The starting design is a 77-residue, three-helix minibinder set against a GyrI-like domain-containing protein from Paenibacillus. Every structure and binding outcome here is computed, and none has been measured.

Target sequence: MNHEQELQEFKLEREIRVAGISVRTTNAEEGGPEGRLPGLWDRYFREGAPHPDKHQNPHLLYAVYTDYESDASGAYTVILGHEWQGQPNDGPQEANGYGEARLAAARYKVFETRRGPVYQVVGEAWGRIWNYFQNSAEQRAYTADYELYDLRNFDPENAVVSIYIALKS

Starting design: FSEAYYLLFSELSDEQVERIDRFFRELYRRVKEKGGSNRDYLSLMFLSLKFLQRGLRSGDFDEAIREAAEAVDRVLD

Predicted starting complex, target first:
């Protein structure tokens, strides 16, 4: 059976605030020699995200794509971080490579990777996402999209990752 | 991280992809042999991707692999 025909929808019932380390980039830059994402991920695994005492469910790592200038062809912000349990005014200051995103209460199309090496399977899943929306009446909202990593017992050689793509209402 | 990596890797030959796969499999073994964690591996995997990405766009695949290996060696040694 074709996995695209079995794709799931997820309804996020409440907004989730995510805070962590961040960069602003484009797919064009990331496909070239000056890509910023490898460095951001390296930093995350070496240092973590600031303010761990304010993280809700700290085993869940969110890689959030947000602040889209337009669509996937424009600039966007990536945040590697965790759900924020603090008050809005307790939030970290947006500066110095730190940021905050809000995952809207909305419908999401869910793309689950096959099991395998994380560097292979996540890229393959984004390829499937690209193809799906090019051929679909469903439209992306370009609000915030996210990859969700459960770090408990995470095996980078045999990973399964879910990617949530926001849909227009 | 990943739509950009799909785009980057989609332009590589099968041989180049296999060499990158071998590089990461060997990296995993080296980290584990030294008692490293999965977080240690992931950090080094992304450090390696930084150098591979830079070198691949310069057109010298062999140098890209060598630079990534040198960067890893500086951390593991």
């Amino acid at each position: 059976m074709n996995h695209e025909q079995e794709l799931q929808e997820f309804k996020l019932e409440r907004e989730i605030r995510v805070a962590g380390i961040s960069v602003r980039t484009t797919n064009a830059e990331e496909g070239g020699p000056e890509g910023r994402l490898p460095g951001l991920w390296d930093r995350y695994f070496r240092e973590g995200a600031p303010h761990p005492d304010k993280h809700q469910n700290p085993h869940l790592l969110y890689a959030v794509y947000t602040d889209y200038e337009s669509d996937a062809s424009g600039a966007y912000t990536v945040i590697l971080g965790h759900e924020w349990q603090g008050q809005p005014n307790d939030g970290p200051q947006e500066a110095n490579g730190y940021g905050e995103a809000r995952l809207a209460a909305a419908r999401y199309k869910v793309f689950e990777t096959r099991r395998g090496p994380v560097y292979q399977v996540v890229g393959e899943a984004w390829g499937r996402i690209w193809n799906y929306f090019q051929n679909s009446a469903e439209q992306r909202a370009y609000t915030a999209d996210y990859e969700l990593y459960d770090l408990r017992n995470f095996d980078p050689e045999n990973a399964v990752v879910s990617i949530y793509i926001a849909l227009k209402s | 991280f990943s739509e950009a990596y799909y785009l980057l890797f989609s332009e590589l030959s099968d041989e180049q992809v296999e060499r990158i796969d071998r590089f990461f499999r060997e990296l995993y073994r080296r980290v584990k042999e030294k008692g490293g964690s999965n977080r240690d591996y992931l950090s080094l995997m992304f450090l390696s991707l930084k150098f591979l990405q830079r070198g691949l766009r310069s057109g010298d695949f062999d140098e890209a692999i060598r630079e990534a290996a040198e960067a890893v060696d500086r951390v593991l040694d």

The binder's F1 nestles against target W41, Y119 and V122, just ahead of helix 1. From helix 2, D21 hydrogen-bonds to target Y119 and Q120. Helix 3 stretches from the target's F154–P156 loop, across its P38–F45 helix, to its G31–P33 turn. Each variant is compared with the parent, the best design so far.

Would the D21P, Y41R, L47F variant bind the target less well than the parent?

Result: Yes, it is predicted to bind far less well. Binder R41 gains a salt bridge to target D155, and F47 leans on target D42, but P21 gives up the hydrogen bonds to target Y119 and Q120. Proline may also distort helix 2, though the three edits cannot be judged separately.

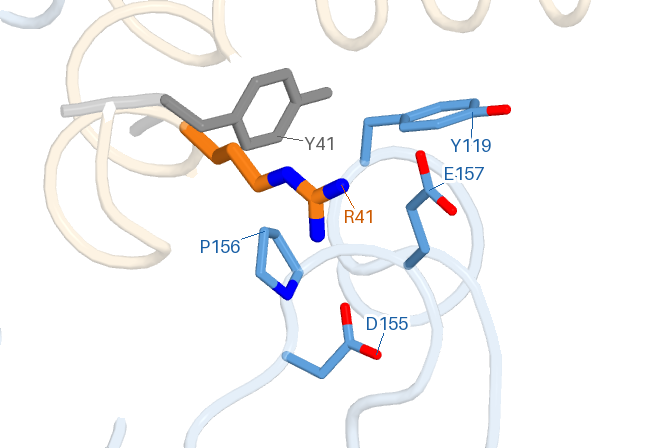
Y41R near target D155 and P156, with the old side chain gray, the new one orange and target residues blue. Here and below, any dashes link polar atoms that lie close in one sampled model; the text goes by what most predictions agree on, which may be fewer bonds.

Will the target be bound less tightly after A4E?

Result: No, about equally tightly in the prediction. In helix 1, alanine touches target E30, and glutamate also reaches target N27 and G31. Placing one acid beside another may offset the added contact. The parent stays.

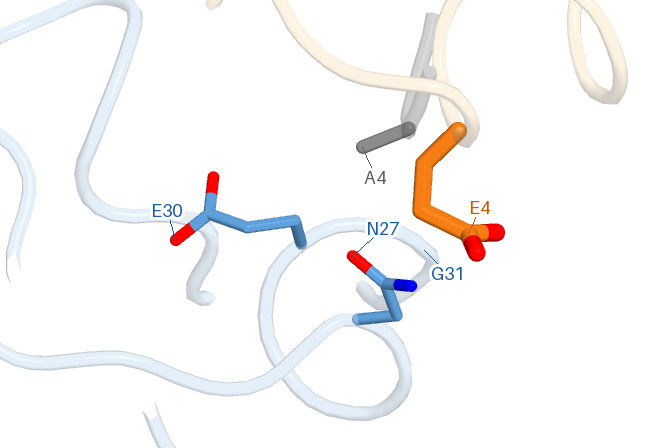
A4E beside target N27, E30 and G31.

Is the Y28F variant predicted to bind the target more strongly?

Result: No, it appears comparable. Either ring rests against target E157 from helix 2, suggesting that the hydroxyl contributes little. The parent keeps Y28.

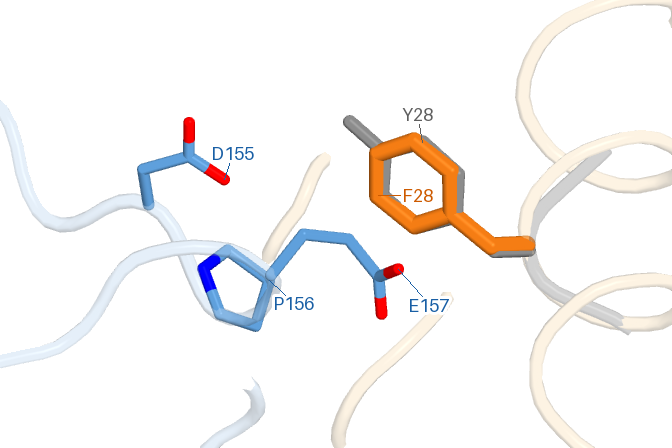
Y28F beside target D155, P156 and E157.

Assuming the D21Q, F24A, L49Y variant were built, would it beat the parent at binding the target?

Result: Probably not; it is predicted to fall far short. Binder Q21 keeps the hydrogen bond to target Q120 but loses the one to Y119, where A24 also offers much less surface than phenylalanine. Binder Y49's firmer contact with target P38 apparently cannot compensate.

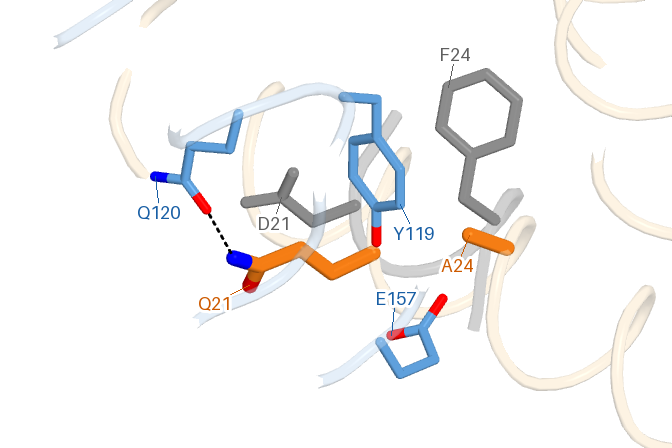
D21Q and F24A with target Y119, Q120 and E157.

Would swapping the parent for the L42F variant improve our hit against the target?

Result: No, the prediction is a large setback. From helix 3, leucine fits against target F45, F154 and P156. Phenylalanine adds target V118, but binder F46 loses its contact with target F45. A rigid ring may be too bulky for this hydrophobic pocket, disturbing the packing next door.

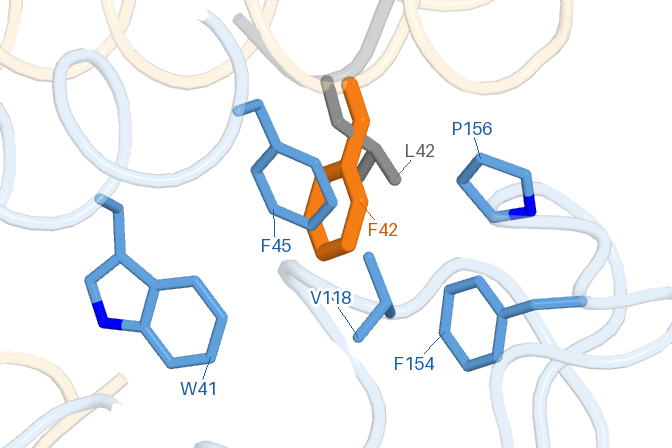
L42F among target F45, V118, F154 and P156.

Is combining S2H, F24V and Y41T likely to be harmful to binding?

Result: Yes, likely very harmful. Where serine only grazes the target, binder H2 meets its L37 and W126 and hydrogen-bonds to its Y65. Binder V24 and T41 still touch target Y119 and P156, respectively, but these small, β-branched residues cover less than rings and favor helices less, which may contribute.

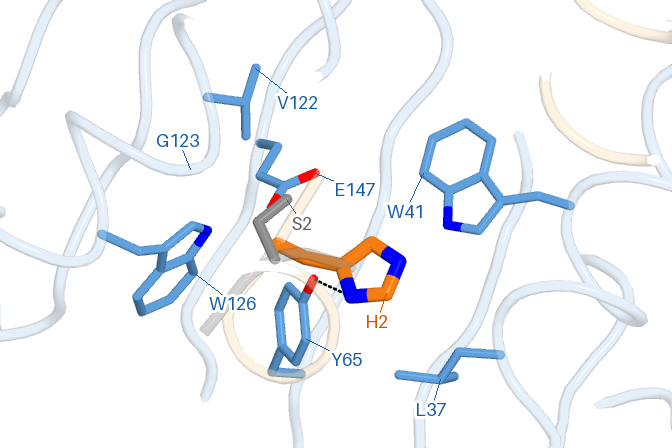
S2H near target L37, Y65 and W126.

Would the D21A, F24K, R25Y variant bind the target less well than the parent?

Result: Yes, far less well in the model. Binder A21 and Y25 make no lasting contact, while K24 lays a flexible, charged chain on target Y119 in place of a ring. Losing D21's hydrogen bonds is one plausible cause.

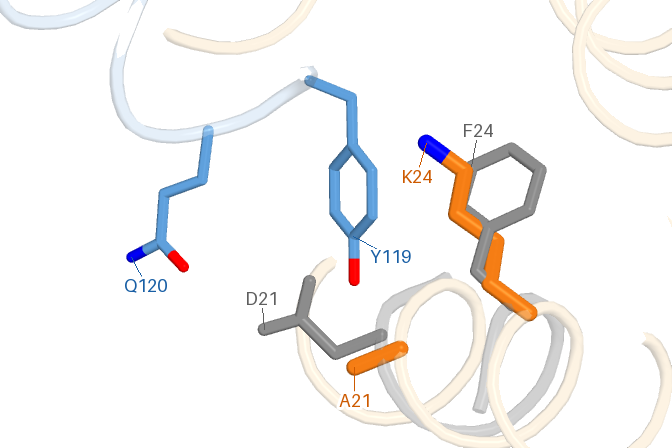
D21A and F24K with target Y119 and Q120.

Will the target be bound less tightly after Y5I?

Result: No, it is predicted to be bound more tightly, and this variant becomes the parent. Tyrosine in helix 1 lies against target P38, whereas isoleucine has no consistent partner on the target. Binder F1 picks up target V118, but it also does so in variants that bring no gain, so the contacts leave this improvement unexplained.

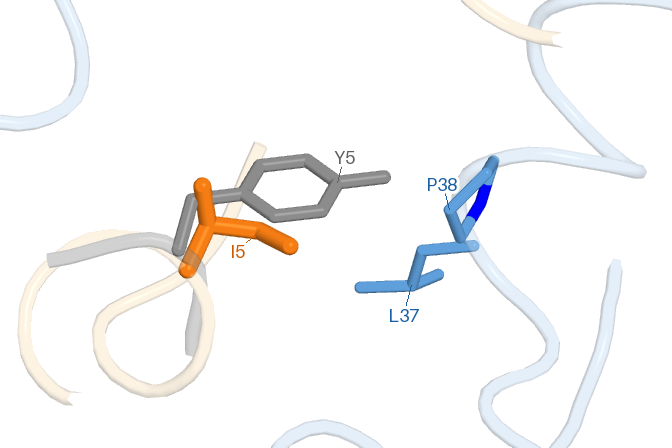
Y5I near target L37 and P38.

Is the D21S, S43P, L47V variant predicted to bind the target more strongly?

Result: No, it appears to bind much more weakly. Binder S21 only brushes target Y119 and Q120, and V47 hardly reaches the target. Binder P43 trades serine's hydrogen bond to target D42 for simple packing, and may kink helix 3.

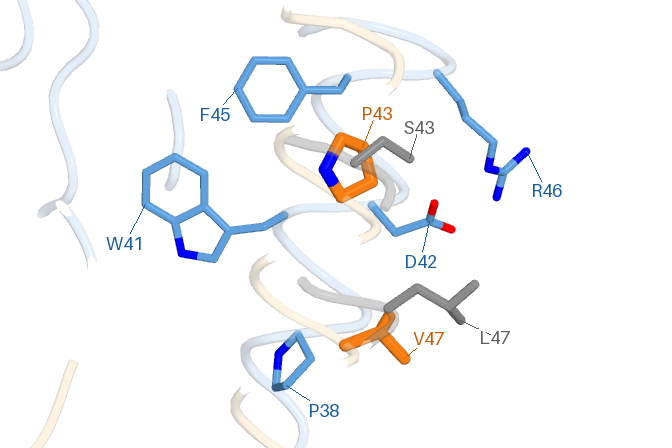
S43P and L47V near target P38, D42 and F45.

Assuming the F24L, Y28K, Y41M variant were built, would it beat the parent at binding the target?

Result: Probably not; it is expected to fall far short. Binder L24 and M41 keep their target partners, Y119 and P156, but K28 forms no salt bridge with the nearby target acids D155 and E157. Binder D21 also loses its bond to target Q120. The three rings may together brace this side of the interface.

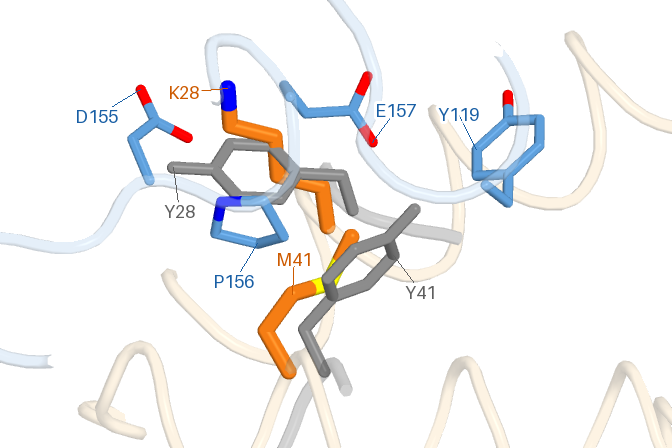
Y41M and Y28K beside target D155, P156 and E157.

Would swapping the parent for the R39K, L49K, R57Q variant improve our hit against the target?

Result: No, it is a large predicted setback. Binder Q57 preserves arginine's contacts with target G31–P33, so suspicion falls on the lysines. Binder K39 loses arginine's hydrogen bonds to the backbone of target Y44 and F45, and K49 abandons leucine's contact with target P38.

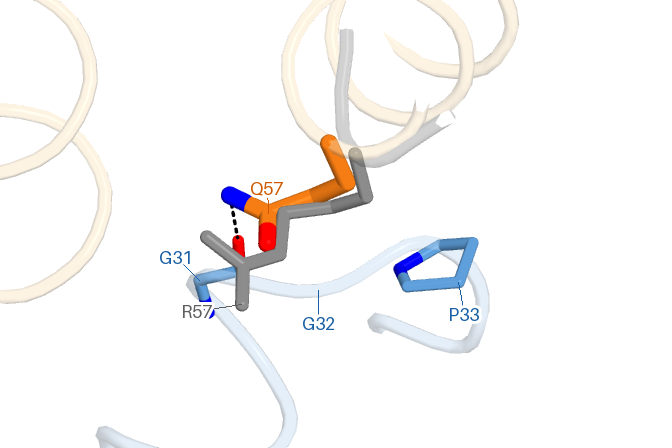
R57Q against target G31, G32 and P33.

Is combining E3D, N38D and F46I likely to be harmful to binding?

Result: Yes, likely very harmful. The variant cannot be placed reliably on the target, so its contacts are unknown. In the parent, E3 touches target W130, N38 hydrogen-bonds to the backbone of target F154, and F46 spans target P38, W41, D42 and F45. Losing that central ring could matter, as could losing asparagine's hydrogen-bond donor.

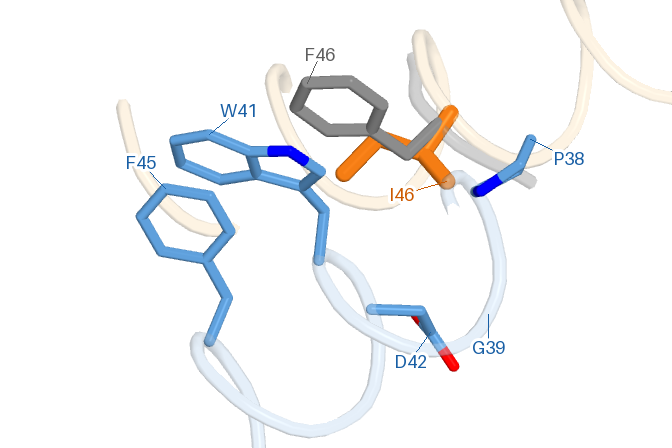
F46I with target P38, W41, D42 and F45.

Would the S2A, D21P, L47E variant bind the target less well than the parent?

Result: Yes, the prediction is far weaker binding. Binder A2 gains contact with target V122, but P21 again forfeits the bonds to target Y119 and Q120. Binder E47 also brings a negative charge close to target D42, where repulsion is likely.

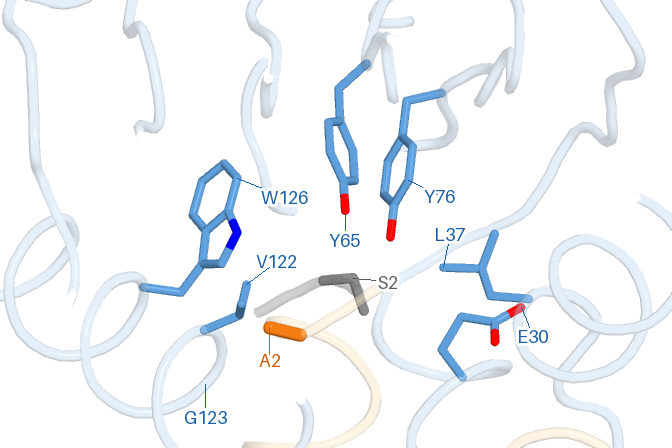
S2A near target Y65, V122 and W126.

Will the target be bound less tightly after R39N, Y41R and L49M?

Result: Yes, less tightly in the prediction. Binder N39 still touches target F45 but lacks arginine's backbone hydrogen bonds. Binder R41 leaves target P156, with no salt bridge this time, and M49 only skims target P38. Any of these losses could contribute.

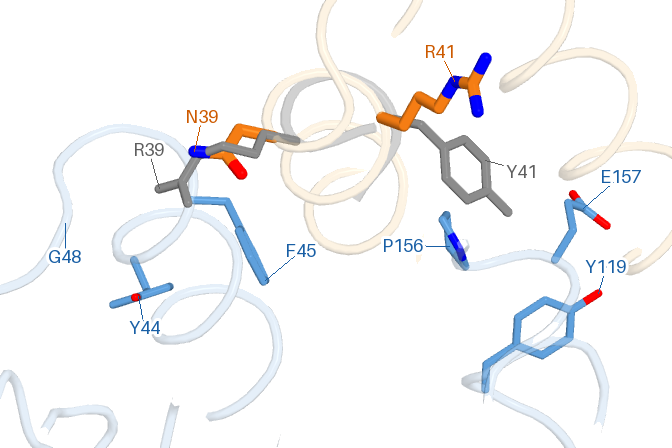
Y41R and R39N with target Y44, F45 and P156.

Is the F1M variant predicted to bind the target more strongly?

Result: No, it appears comparable, and the parent stays. Methionine gives up the ring's contacts with target W41, V118 and Y119, but still touches V122. Its backbone keeps the hydrogen bond to target Y65 and adds one to E147. The ring therefore seems dispensable.

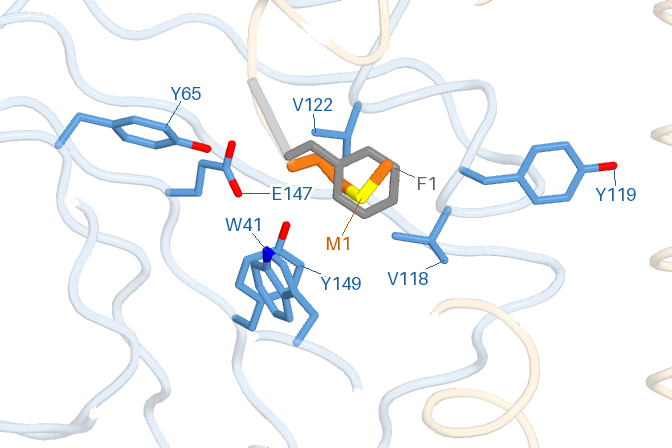
F1M among target W41, Y65, V122 and E147.

Assuming the F1M, E11R, L42M variant were built, would it beat the parent at binding the target?

Result: Most likely, yes, and it becomes the parent. Binder M1 rests on target W41. In helix 1, R11 hydrogen-bonds to the backbone of target G31, where glutamate has no stable contact, while binder R57 leaves G31 for a salt bridge with target E34. Binder M42 reaches the same target residues as F42 did, including V118, perhaps fitting better because it can flex. Since F1M alone is neutral, the gain probably involves E11R, L42M or the combination.

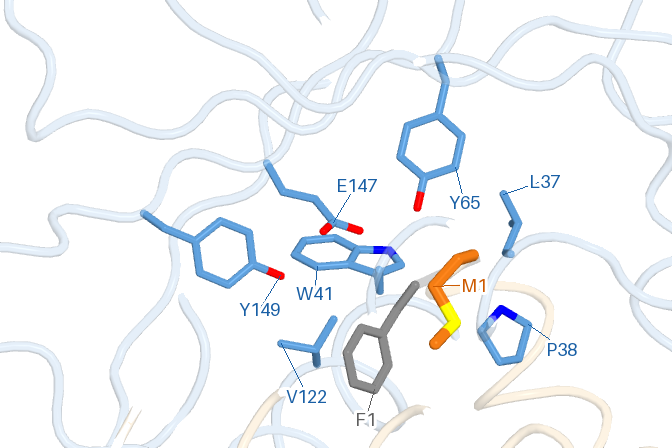
F1M near target W41, Y65 and V122.

The best design overall carries F1M, Y5I, E11R and L42M. It is predicted to bind far better than the start, with a confidently modelled interface.

Final design: MSEAIYLLFSRLSDEQVERIDRFFRELYRRVKEKGGSNRDYMSLMFLSLKFLQRGLRSGDFDEAIREAAEAVDRVLD

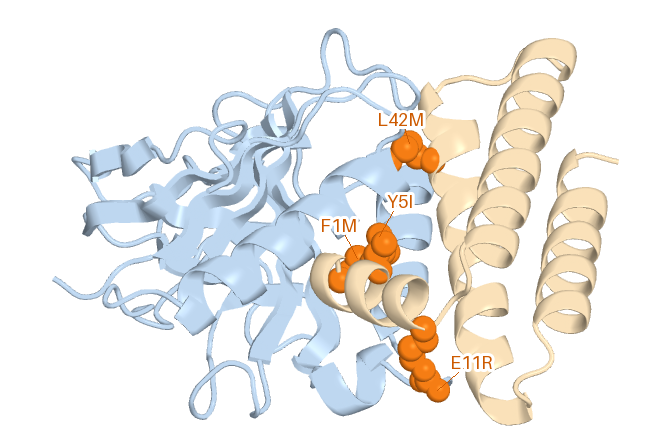
The final complex, with the target pale blue, the binder pale orange and the side chains that differ from the start as orange spheres.

So what does this target want? The predictions favor a hydrophobic center on helix 3: binder F46 over target P38, W41 and F45, binder M45 against target V118 and Y119, and methionine or leucine at binder position 42, where phenylalanine fares badly. Binder position 1 accepts methionine or phenylalanine, position 28 takes tyrosine or phenylalanine, and position 5 prefers isoleucine to tyrosine.

Around that center, the favored designs keep rings at binder positions 24 and 41, leucine at 49, and hydrogen bonds from binder D21, N38, R39 and S43, with arginines at 11 and 57 facing the target's G31–E34 turn. These preferences come from grouped edits, so each is less certain, although every variant that replaces D21 is predicted to bind far worse. On similar evidence, the predictions favor avoiding proline within the helices and an acid facing target D42.